The target was a helix-turn-helix family protein from Lactobacillales.

Target sequence: MHLNEFVGNKIKTFREARGMTQDMLADKLKTTRQTISRYENGDRKANQDVLFELSVIFGVKVDDFFPSRDNISEESPLATIAAHMANSEKKLTKSDIDKINDYIDLILDSKK

Starting minibinder sequence: SPLPPVELVFALARIARNLRRLIVVKRGDPELRRLVREFRRLIRVTKRNIRRARREEGGLNEELLEMLEELEEEFEDVDQ

All structures and binding changes here were predicted by a model, and none was measured at the bench.

The first trial made two swaps in the binder, leucine 3 to isoleucine and leucine 42 to lysine, and the model expected binding to fall. Both leucines had contacted the target's Leu92, and the variant could not be placed reliably. A charge beside that hydrophobic residue may have been costly, though neither swap was tested alone. The starting design remained the baseline.

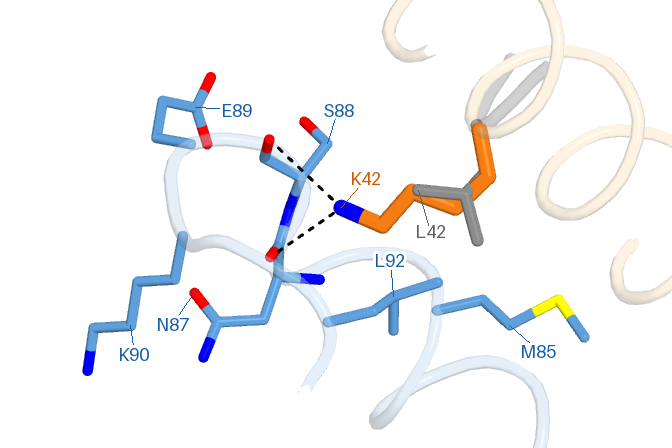
Leucine 42 to lysine near target Met85 and Leu92, with the old side chain gray, the new one orange and target residues blue. These views use one predicted model apiece and draw its polar contacts as dashes; only those that persist from model to model count as bonds in the text.

Next came arginine 14 to glutamate, in the first helix, and this binder was predicted to bind more strongly than the baseline. Either side chain only grazed the target's Asn101, so local contacts did not explain the gain, although elsewhere binder Arg41 now met target Ala82. The swap was kept.

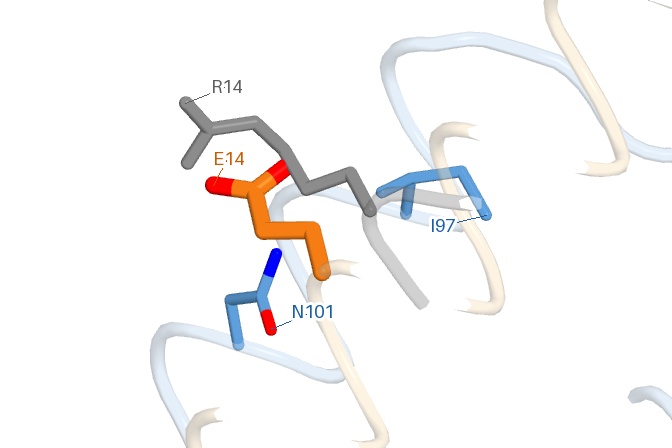
Arginine 14 to glutamate, beside target Ile97 and Asn101.

With asparagine 18 to arginine, the modelled association seemed to improve. From the first helix, asparagine had hydrogen-bonded to target Asn101 and rested against Ile104. Arginine preserved those contacts and added a salt bridge to target Asp105, probably helped by its reach and positive charge. It joined the baseline.

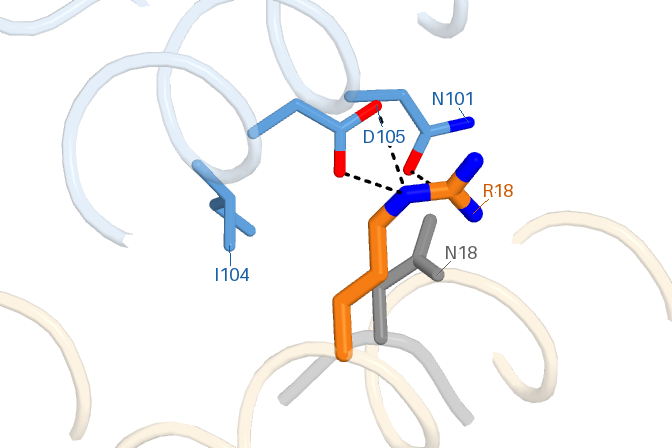
Asparagine 18 to arginine, with target Asn101, Ile104 and Asp105.

Changing leucine 3 to phenylalanine would probably compromise binding, the model suggested. This loop residue kept its backbone hydrogen bond to target Leu92 and its contacts with Thr93 and Lys94, and now also pressed against Leu92 and Ile97. The extra contact brought no benefit, for no evident reason, and leucine stayed.

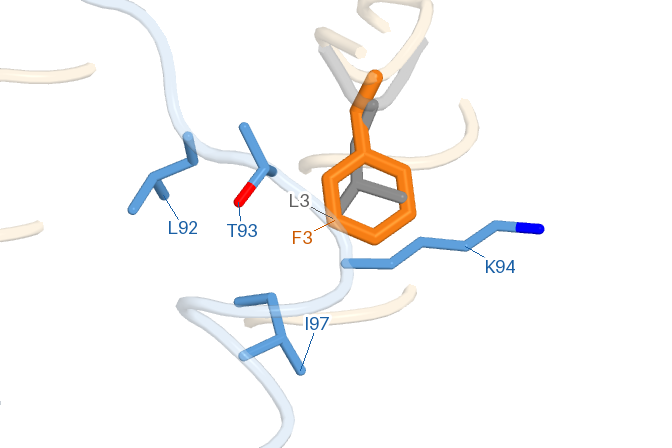
Leucine 3 to phenylalanine, among target Leu92, Thr93, Lys94 and Ile97.

The binder was then changed by swapping arginine 18 to methionine, and what followed was a large predicted impairment. Arginine had engaged target Asn101, Ile104 and Asp105, whereas methionine left the model unsure where the binder sat. Methionine cannot form the salt bridge or donate a side-chain hydrogen bond, which likely mattered here. Arginine was retained.

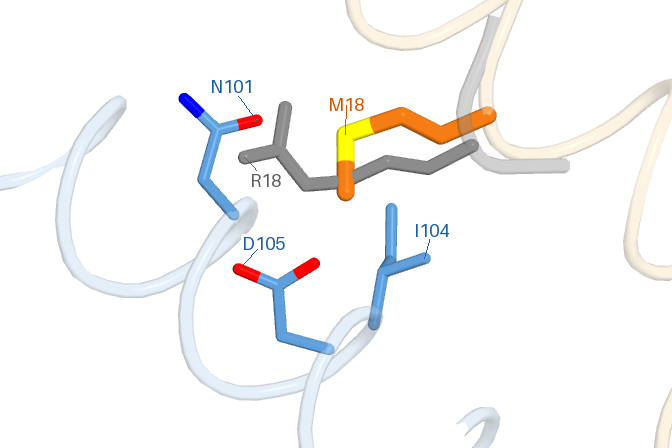
Arginine 18 to methionine, facing target Asn101, Ile104 and Asp105.

For glutamate 31 to isoleucine together with asparagine 49 to histidine, both in the second helix, the model expected binding to rise. Position 31 traded a like-charged neighbour, target Asp70, for hydrophobic contact with Ile107. Where asparagine had only brushed target Met85 and Lys90, histidine hydrogen-bonded to their backbones and lay against Met85 and Glu89. Either change could have helped, and both were carried forward.

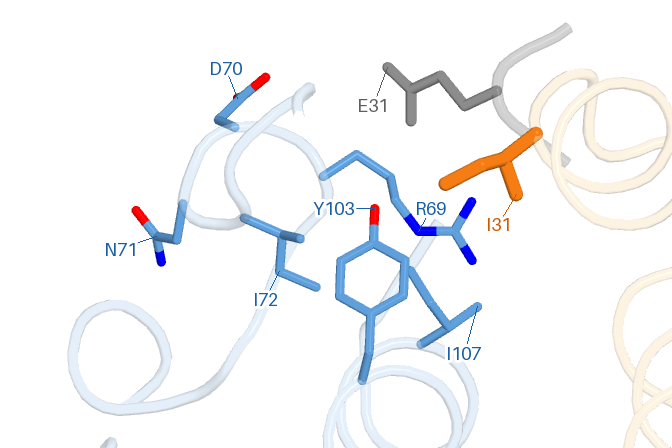
Glutamate 31 to isoleucine, near target Arg69, Asp70, Tyr103 and Ile107.

The next trial evaluated aspartate 29 to tyrosine with leucine 42 to serine, and this binder was predicted to bind far more weakly than the baseline. The binder's loop lost its salt bridge to target Arg69, and the small, polar serine gave up leucine's contacts with target Ala82 and Leu92. The binder also shifted, and its Arg18 stopped hydrogen-bonding to target Asn101. The blame could not be divided, and both swaps were dropped.

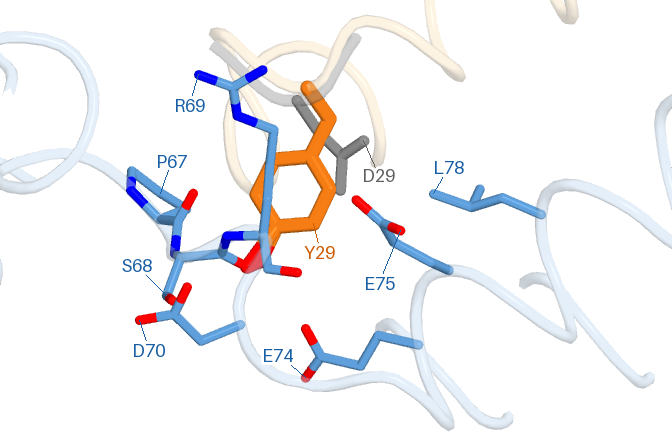
Aspartate 29 to tyrosine near target Arg69 and Leu78, with the old binder laid onto the new pose.

With glutamate 38 to tyrosine, in the second helix, the modelled association seemed to deteriorate sharply. The ring lay against target Leu78 and Ala79, but glutamate's hydrogen bond to Ser76 was gone, and binder Arg41 lost hold of target Ala82 and Ala83. The bulkier residue may have both removed a useful bond and disturbed its neighbour. The baseline stood.

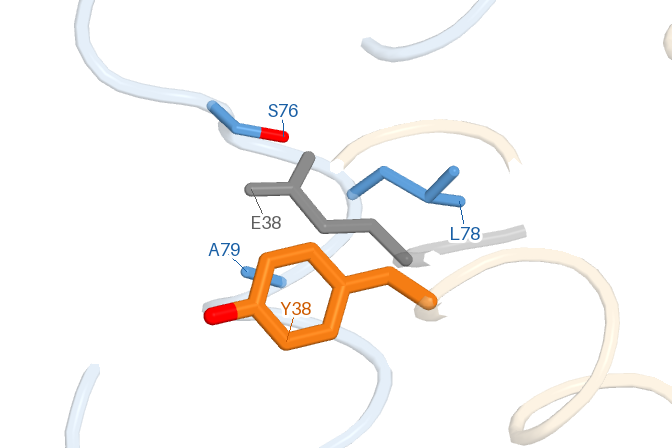
Glutamate 38 to tyrosine, with target Ser76, Leu78 and Ala79.

Swapping isoleucine 15 to arginine and aspartate 29 to glutamate would, by the model's estimate, severely compromise binding. Binder Ile15, in the first helix, had nestled against target Ile97 and Ile100, while Asp29 had paired with target Arg69. Afterwards no dependable arrangement emerged. Putting a charge against hydrophobic residues looked the likelier cause, but the trial did not isolate it. Neither swap was kept.

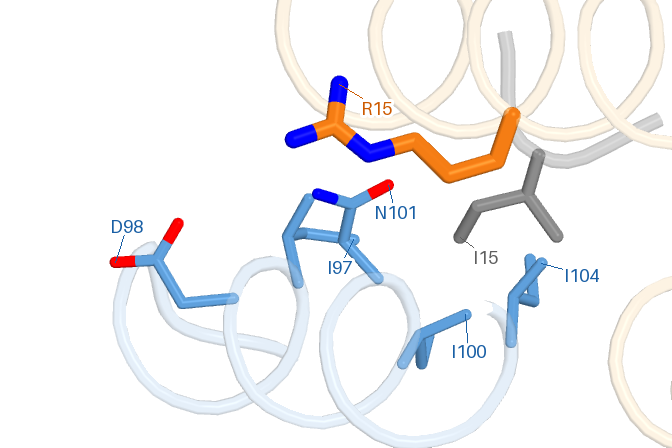
Isoleucine 15 to arginine, near target Ile97, Ile100 and Ile104.

The binder next received leucine 32 to isoleucine and aspartate 79 to glutamate, and the result was a predicted enhancement of binding. These positions, in the second and third helices, made no lasting target contact before or after, so any effect was presumably indirect. Elsewhere, binder Lys26 gained a hydrogen bond to target Ser110 and binder Arg21 reached target Leu108, while binder Ile15 lost target Ile97. Both swaps entered the baseline.

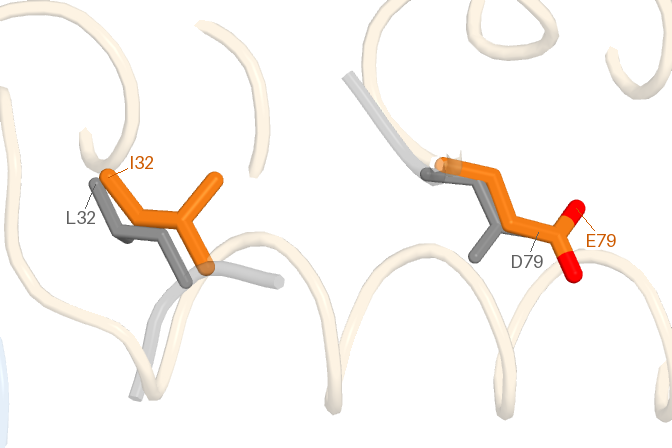
Leucine 32 to isoleucine and aspartate 79 to glutamate, with no target residue close enough to draw.

For histidine 49 to leucine, the model expected binding to fall. Histidine had rested on target Met85 and hydrogen-bonded to its backbone, whereas leucine simply leaned on target Glu89. A hydrocarbon side chain cannot make that bond, which plausibly explained the loss. Histidine stayed.

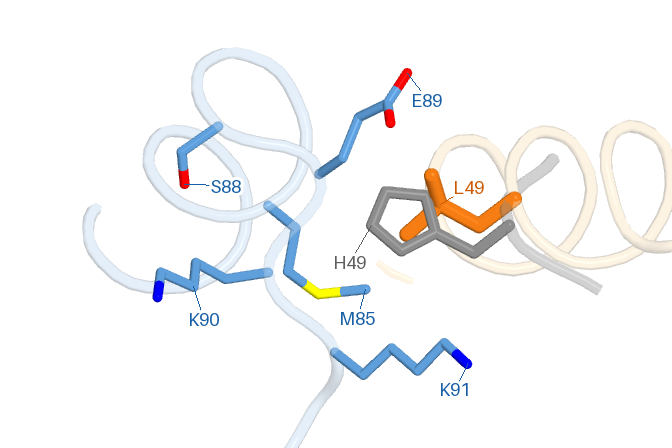
Histidine 49 to leucine, beside target Met85 and Glu89.

Histidine 49 to glutamine was evaluated next, and this binder was predicted to bind about as strongly as the baseline. Glutamine gave up target Met85 but hydrogen-bonded to the backbone of Lys90. Set beside the leucine result, this suggested that reaching the target's backbone with a polar group mattered more than the exact partner. The baseline kept histidine.

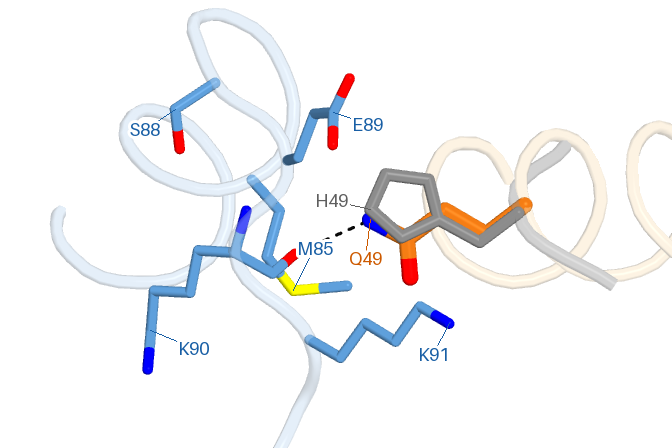
Histidine 49 to glutamine, beside target Met85 and Lys90.

With glutamate 56 to glycine, the modelled association seemed to hold. This loop position had no persistent contact with the target in either form, so removing the side chain apparently cost little. The swap was not adopted.

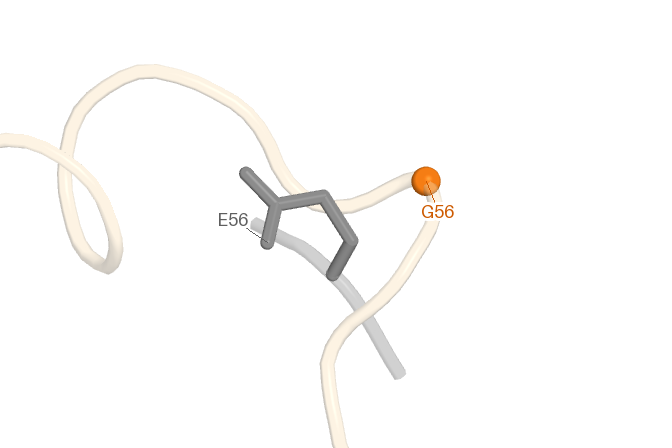
Glutamate 56 to glycine, with the old binder laid onto the new pose and no target residue near enough to draw.

Changing isoleucine 15 to valine and glycine 59 to proline would probably leave binding much the same, according to the model. Valine preserved the contact with target Ile100, and binder Leu12 picked up target Leu92. Position 59, in the third helix, made no regular contact either way. The baseline was unchanged.

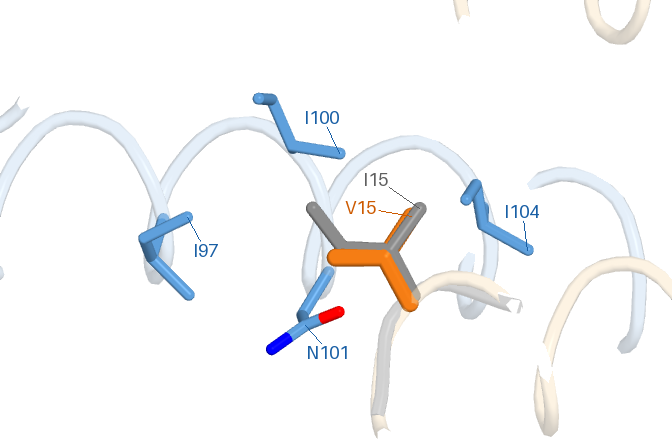
Isoleucine 15 to valine, near target Ile97, Ile100 and Ile104.

The binder was then altered by glutamate 38 to threonine and arginine 41 to asparagine, and predicted binding was impaired. Threonine still touched target Leu78 and Ala79 but lacked the hydrogen bond to Ser76, while asparagine lost arginine's contacts with target Ala82 and Ala83. Both replacements may have been too short, though their effects were not separated. They were discarded.

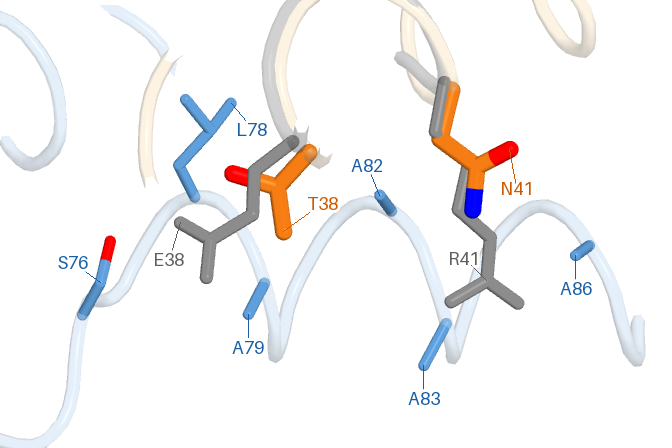
Glutamate 38 to threonine and arginine 41 to asparagine, with target Ser76, Leu78, Ala79, Ala82 and Ala83.

For isoleucine 15 to valine alone, the model expected binding to hold. Valine again met target Ile100, while binder Leu12 gained target Leu92 and binder Lys26 lost its bond to target Ser110. A smaller hydrophobic residue appeared sufficient but no better, so isoleucine remained.

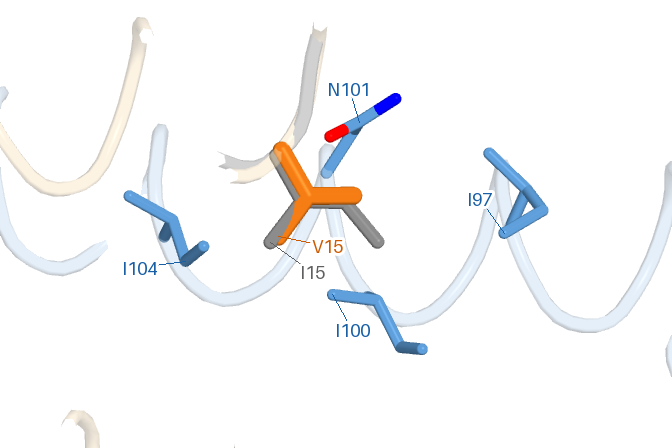
Isoleucine 15 to valine, with target Ile97, Ile100, Asn101 and Ile104.

The best design was therefore the one from the tenth trial, predicted to bind far better than the start. It carried arginine 14 to glutamate, asparagine 18 to arginine, glutamate 31 to isoleucine, leucine 32 to isoleucine, asparagine 49 to histidine and aspartate 79 to glutamate.

Final sequence: SPLPPVELVFALAEIARRLRRLIVVKRGDPIIRRLVREFRRLIRVTKRHIRRARREEGGLNEELLEMLEELEEEFEDVEQ

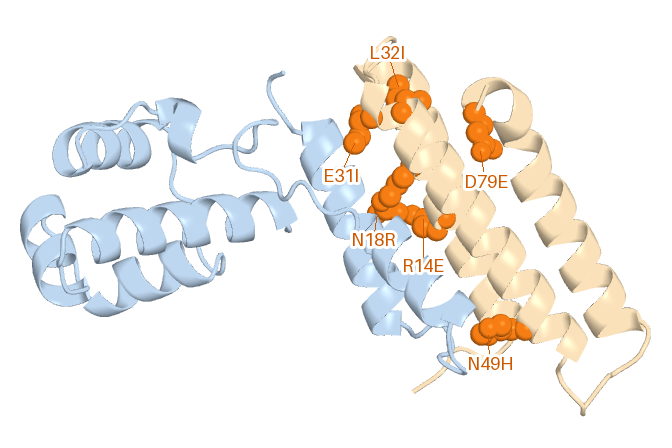
The final complex, with the target pale blue, the binder pale orange and side chains that differ from the start as orange spheres.

So what did this target want from a binder? The predictions favored hydrophobic contacts supported by well-placed polar side chains. On the binder's first helix, that meant isoleucine or valine at 15 against target Ile100, and arginine at 18 reaching target Asp105. On the second, it meant glutamate at 38 for target Ser76, and histidine or glutamine at 49 to hydrogen-bond to the target's backbone. Near the binder's amino terminus, leucine was preferred at 3, where the backbone paired with target Leu92.

Less certainly, because the evidence came from paired swaps, the predictions favored aspartate at 29 for target Arg69, isoleucine at 31 for target Ile107, a long side chain at 41 across target Ala82 and Ala83, and leucine at 42 against target Leu92. They argued against phenylalanine at 3, methionine at 18, tyrosine at 38 and leucine at 49, and probably against a charge at 15 or a charged or small polar residue at 42.